Student: How can a small protein grip a site that mixes aromatic rings and prolines with charged side chains, spread over helices, loops and an exposed strand? The target is an antibiotic biosynthesis monooxygenase from Hyphomonadaceae, and the minibinder has 83 residues.

Target: MLHVYAKITPKPEHYEHAKSAVEAIVPATVKETGCARFEFFTDPNSTTLHLVETWTDQTALDAHYAQPYTKKVFAAYQDWLAKPPEVQTMTRLA

Starting binder: MEVFDLDRFRFEIRKVERREDNIALRLDITVKEDGKEFEGWALFFKDLPPIFGVKMGSAIDSEELYKEFYKALRKLAEEVEAQ

Predicted starting complex, target first:
Amino acid sequence: MLHVYAKITPKPEHYEHAKSAVEAIVPATVKETGCARFEFFTDPNSTTLHLVETWTDQTALDAHYAQPYTKKVFAAYQDWLAKPPEVQTMTRLA
Amino acid sequence: MEVFDLDRFRFEIRKVERREDNIALRLDITVKEDGKEFEGWALFFKDLPPIFGVKMGSAIDSEELYKEFYKALRKLAEEVEAQ
Repeated sequence: MLHVYAKITPKPEHYEHAKSAVEAIVPATVKETGCARFEFFTDPNSTTLHLVETWTDQTALDAHYAQPYTKKVFAAYQDWLAKPPEVQTMTRLA
Repeated sequence: MEVFDLDRFRFEIRKVERREDNIALRLDITVKEDGKEFEGWALFFKDLPPIFGVKMGSAIDSEELYKEFYKALRKLAEEVEAQ
């Protein structure tokens, strides 16, 4: 299992755009082959966005990135984010 | 291991996978001005902007530097796709 945390830092004026774009793809993403977890969060102050994901392997995650709806999100993010998406793989402890 | 000096950045390719519809890279990236290093990944699709992410705590900490990084990454895509 591949566990991934992604931190998304929108420009303040684009927070709602960035949030809505990922919310829109959650239903399709959770149905993808090899998607075990795809959960989307905000912080208490609505300034950053967070994804906690689990994929069966790297092939499944790469297939997710290849989806047209995922490509559209990343294309829009070049204008909406203050920083690149920050990504970290994780090992489950419990 | 290939190295590319593009704009304000040096890209070292740690791993490349060439696929039917994309090229996947694992990258070590250096900001030339201050020598700060960070890791990233990228997917290059034909006729589409790059998909990419960087490791937590990256040196890309301003909107200006992010815009320059994105431009440099597009140039990297052109270099790698031409191979």

Tutor: It has to cover oily surfaces while giving buried polar groups suitable partners. The structures here are computed, and every effect on binding is a prediction, not a measurement. Each trial alters the best binder so far, the parent, and is compared with it.

Student: What does Arg19His do?

Tutor: It ranks worse. The binder's loop residue Arg19 forms a salt bridge with target Asp62. Histidine, shorter and mostly neutral, keeps no steady contact, so losing that charge pair probably explains the drop.

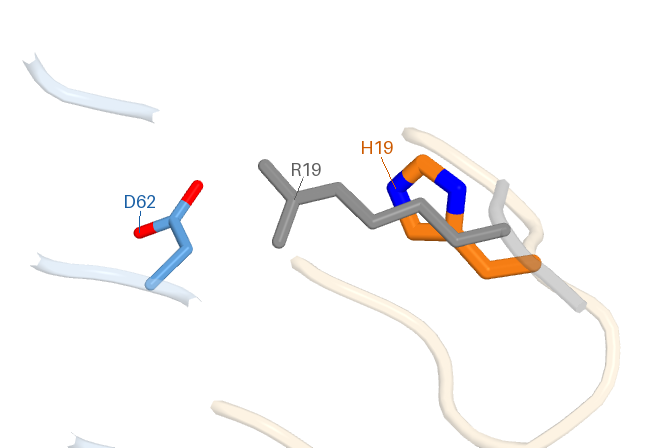
Arg19His near target Asp62, with the old side chain gray, the new one orange and target residues blue. Here and below, any dashes link polar atoms that lie close in one sampled model; the text goes by what most predictions agree on, which may be fewer bonds.

Student: And Tyr66Phe?

Tutor: It ranks far better and becomes the parent. In the binder's first helix, either ring lies against target Leu81, Lys83 and Pro84, and phenylalanine adds Ala82. This largely nonpolar loop plausibly favors a ring with no hydroxyl to bury. The gain comes even though binder Glu63 loses its salt bridge to target Lys11.

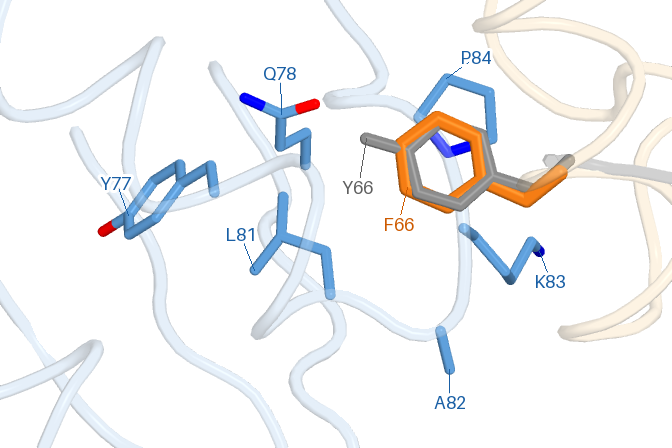
Tyr66Phe with target Tyr77, Gln78, Leu81, Ala82, Lys83 and Pro84.

Student: How does Phe52Asn fare?

Tutor: Worse than the parent. Phe52, on the binder's fifth strand, rests on target Pro84 and Pro85, which asparagine only grazes. A small polar amide seems a poor cover for proline rings. Binder Tyr70 also loses its hydrogen bond to target Gln78.

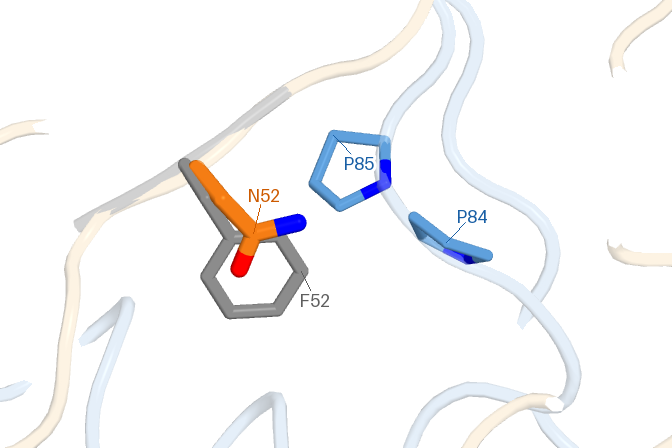
Phe52Asn with target Pro84 and Pro85.

Student: What about Leu43Pro/Glu63Leu?

Tutor: The pair ranks far worse. Position 43, on the binder's fourth strand, still meets target Tyr65, while helical position 63 keeps target Lys11 but loses Ala82. Proline lacks a backbone NH and may disrupt the strand, though the two effects cannot be separated.

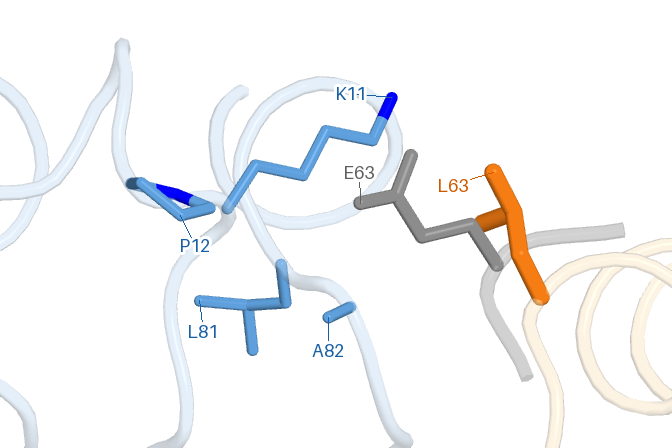
Glu63Leu with target Lys11, Pro12, Leu81 and Ala82.

Student: And Val54Ile?

Tutor: It is predicted to destabilize the complex. On the binder's fifth strand, both residues touch target Pro84 and Glu86 and form backbone hydrogen bonds with Pro85 and Val87. The contacts don't explain the loss, though room for an extra carbon may be limited.

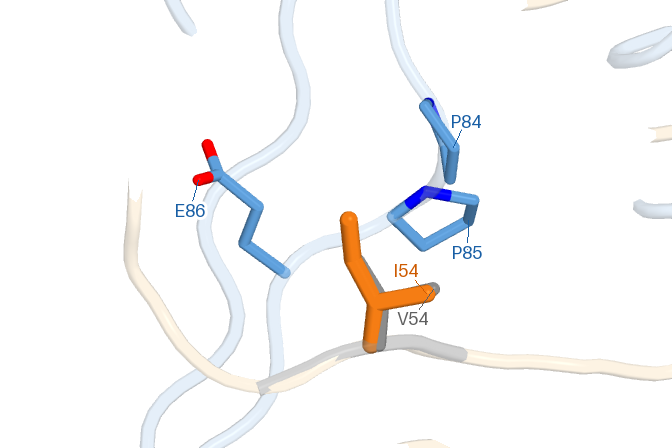
Val54Ile with target Pro84, Pro85 and Glu86.

Student: What happens with Arg19Leu/Pro49Asp/Met56Trp?

Tutor: These loop substitutions rank far worse together. Leucine gives up the salt bridge to target Asp62, and aspartate loses proline's contact with target Ala75. Tryptophan keeps methionine's contacts with target Tyr5, Glu86 and Gln88 but misses Lys7. Any of these could contribute.

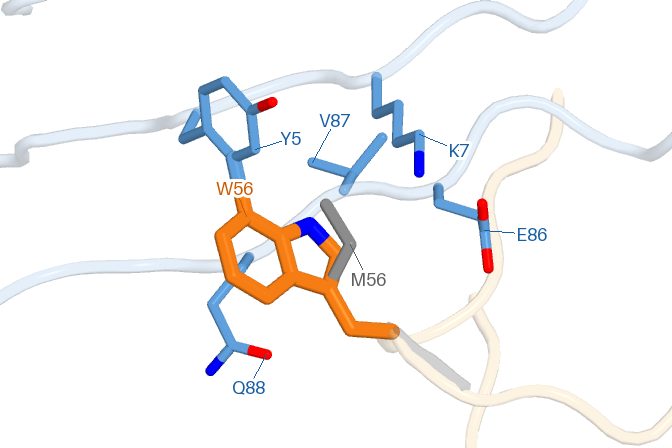
Met56Trp with target Tyr5, Lys7, Glu86, Val87 and Gln88.

Student: And Ser58Met?

Tutor: That ranks worse. This serine in a binder loop only brushes target Glu86, and methionine finds no steady partner. The contacts say little, but an exposed oily side chain may suit the loop less well.

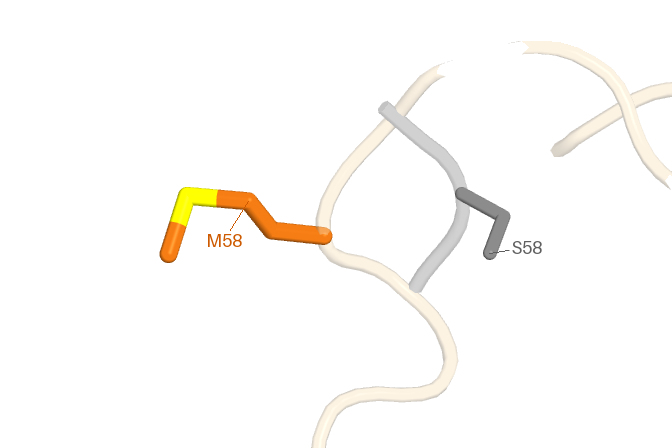
Ser58Met, with the old binder laid onto the new pose and no target residue close enough to draw.

Student: How about Glu63Trp?

Tutor: Tryptophan ranks worse. From the binder's first helix it touches target Lys11 and Ala82, just as glutamate does. The added bulk brings no new partner, and the contacts leave the decline unexplained.

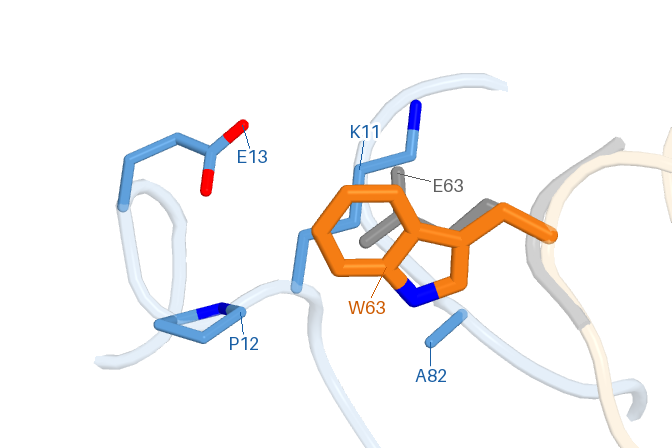
Glu63Trp with target Lys11, Pro12, Glu13 and Ala82.

Student: What does Phe45Met/Ile51Phe/Val54Phe do?

Tutor: It ranks far worse, and the binder cannot be placed reliably. In the parent, loop residue Phe45 covers target Ala66 and Lys71, strand residue Ile51 meets target Tyr65, Lys71 and Phe74, and Val54 pairs with the target's strand. The larger rings might crowd the interface, but no single substitution can be blamed.

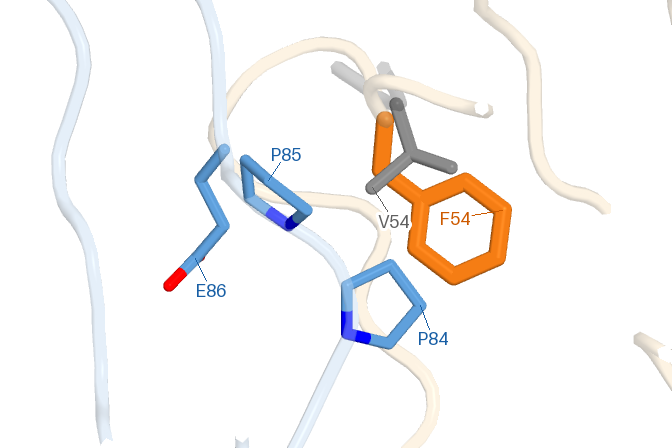
Val54Phe with target Pro84, Pro85 and Glu86.

Student: And Ile51Lys?

Tutor: The design ranks far worse. Lysine still reaches target Tyr65 and Phe74 but loses contact with Lys71. It probably pays for bringing a positive charge between aromatic rings and near another lysine. New salt bridges elsewhere, including binder Asp21 to target Lys71, don't compensate.

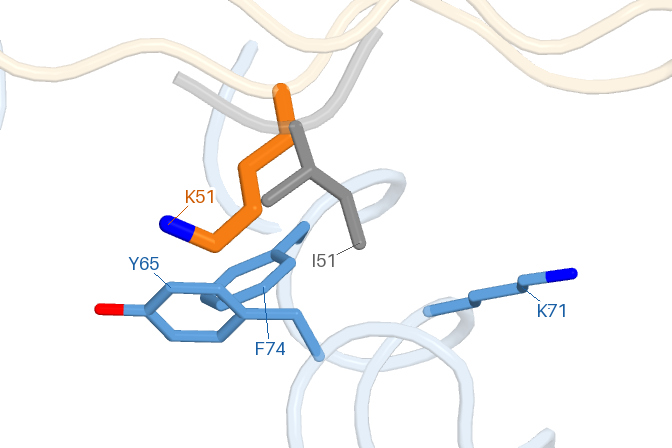
Ile51Lys with target Tyr65, Lys71 and Phe74.

Student: What about Phe45Asn?

Tutor: It is predicted to destabilize the complex greatly. Asparagine stays against target Lys71 and hydrogen-bonds to it, but leaves Ala66. An exposed hydrogen bond competes with water and apparently cannot replace the ring's nonpolar coverage.

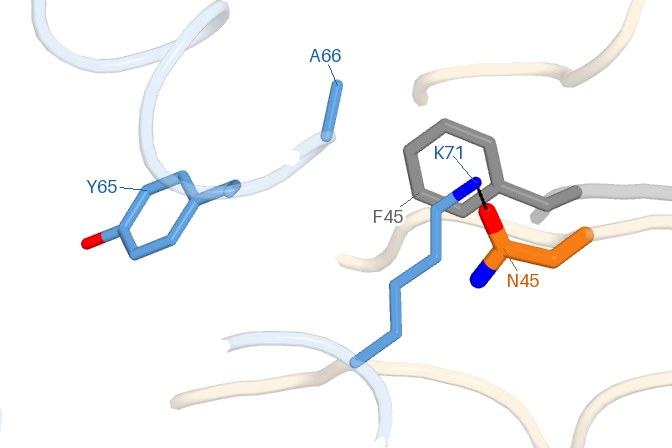
Phe45Asn with target Tyr65, Ala66 and Lys71.

Student: And Phe45Gln?

Tutor: This also ranks far worse. The longer amide hydrogen-bonds to target Lys71 but no longer nestles against it or Ala66. Both results suggest that this spot favors a hydrophobic face over the alanine and the lysine's carbon chain.

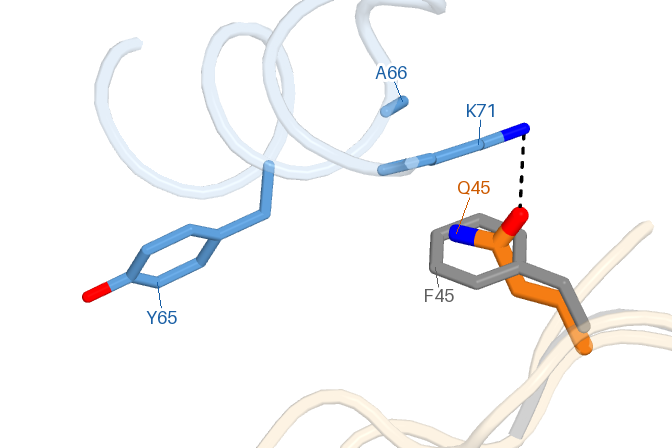
Phe45Gln with target Tyr65, Ala66 and Lys71.

Student: How does Pro50Tyr/Gly53Phe fare?

Tutor: It ranks far worse. Loop proline only skims target Phe74, whereas tyrosine settles against Phe74 and Gln78. Strand glycine lies lightly by target Pro85 and Val87, and phenylalanine just grazes Val87. The binder shifts, separating its Trp41 from target Tyr65, Phe52 from Pro85, and breaking the Tyr70 hydrogen bond. The added bulk probably pushes established contacts apart.

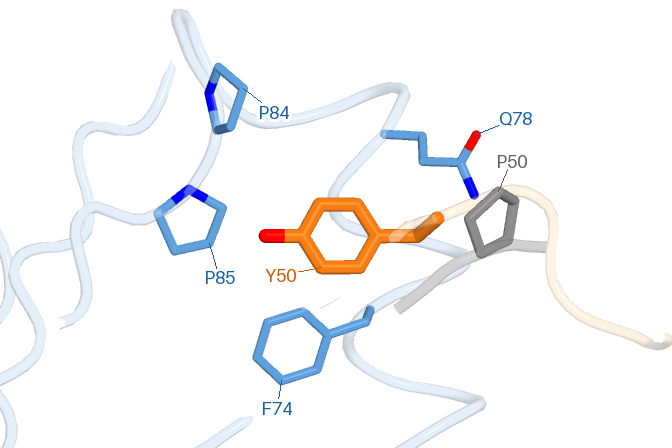
Pro50Tyr with target Phe74, Gln78, Pro84 and Pro85.

Student: And Leu43Met/Lys55Gln?

Tutor: The pair is predicted to stabilize the complex and becomes the parent. Methionine keeps leucine's contact with target Tyr65 and extends to Asp62. At loop position 55, glutamine stays as marginal to target Glu86 and Val87 as lysine. Methionine's flexible reach is a plausible cause, but it isn't tested alone.

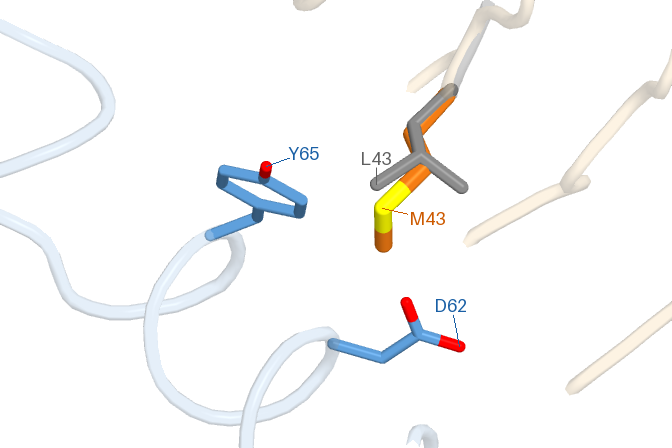
Leu43Met with target Asp62 and Tyr65.

Student: What about Phe44Tyr/Glu63Pro?

Tutor: The ranking is about the same, so the parent stays. Neither ring at strand position 44 contacts the target steadily. Proline keeps target Ala82 and loses Lys11. It may be tolerated because it lies near the helix's start, where a backbone NH matters less.

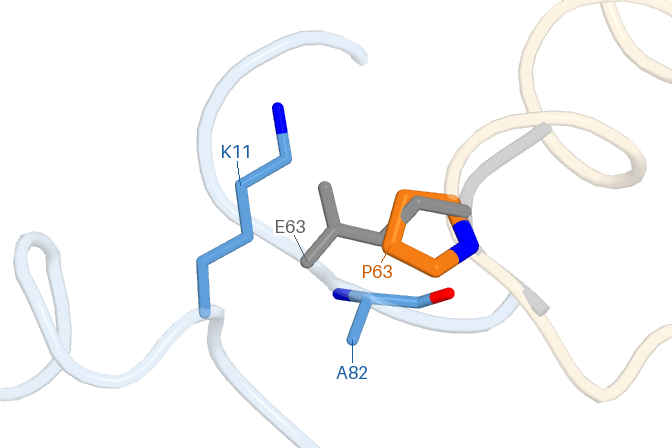
Glu63Pro with target Lys11 and Ala82.

Student: And Leu48Glu/Phe52Ile/Glu63Pro?

Tutor: This ranks better and is carried forward. At loop position 48, glutamate keeps leucine's contact with target Lys71 and adds a salt bridge. Isoleucine touches the target prolines more lightly than phenylalanine but, unlike asparagine, remains nonpolar. Pro63 meets target Lys11 and Ala82. The new charge pair is an appealing explanation, though the credit belongs to the combination.

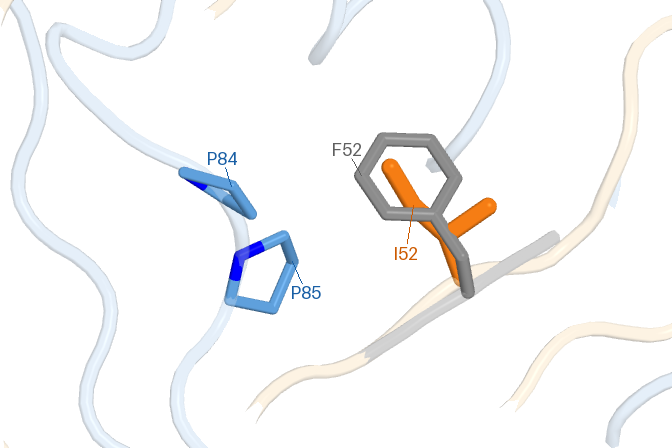
Phe52Ile with target Pro84 and Pro85.

Student: What does Met43Glu/Tyr70Asp do?

Tutor: It ranks worse. Glutamate still touches target Tyr65 but puts a negative charge beside Asp62. In the binder's first helix, aspartate preserves tyrosine's contact and hydrogen bond with target Gln78. Repulsion is a likely cost, although losing the ring could matter too.

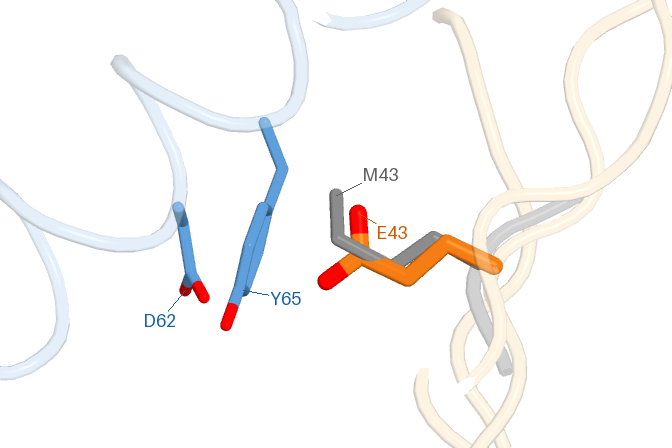
Met43Glu with target Asp62 and Tyr65.

Student: Which design comes out best overall?

Tutor: The one carrying Leu43Met/Leu48Glu/Phe52Ile/Lys55Gln/Glu63Pro/Tyr66Phe. It ranks far better than the start, and its interface is predicted with confidence.

Final binder: MEVFDLDRFRFEIRKVERREDNIALRLDITVKEDGKEFEGWAMFFKDEPPIIGVQMGSAIDSPELFKEFYKALRKLAEEVEAQ

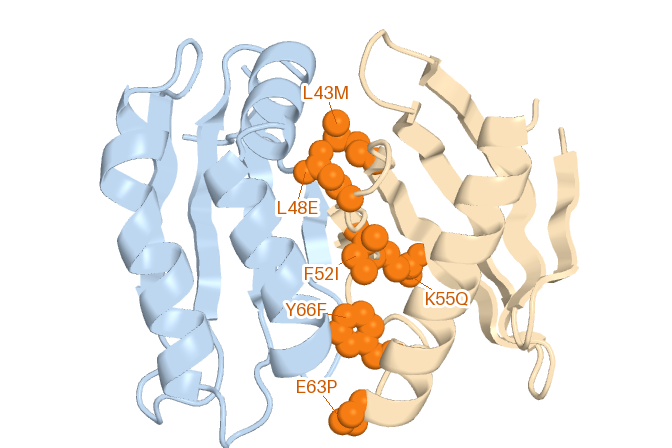
The whole final complex, with the target pale blue, the binder pale orange and side chains that differ from the start as orange spheres.

Student: So what does this target want from a binder?

Tutor: The predictions favor a hydrophobic center. Binder Trp41, Met43, Phe45 and Ile51 cover the helical patch around target Tyr65, Ala66, Lys71 and Phe74. Phenylalanine at binder position 66, the clearest single gain, lies over the loop from target Leu81 to Pro84, and position 52 appears best kept nonpolar. Compact Val54 pairs its backbone with the target's strand, while flexible Met56 spans target Tyr5, Lys7 and Gln88.

Around that center, they favor polar partners: binder Arg19 for target Asp62, binder Tyr70 for target Gln78, and probably binder Glu48 for target Lys71. They disfavor amides at binder positions 45 and 52, lysine at 51, and extra bulk at 54 or 63. Evidence from combined substitutions also cautions against proline or an acid at 43, and against large rings at 50 and 53 together.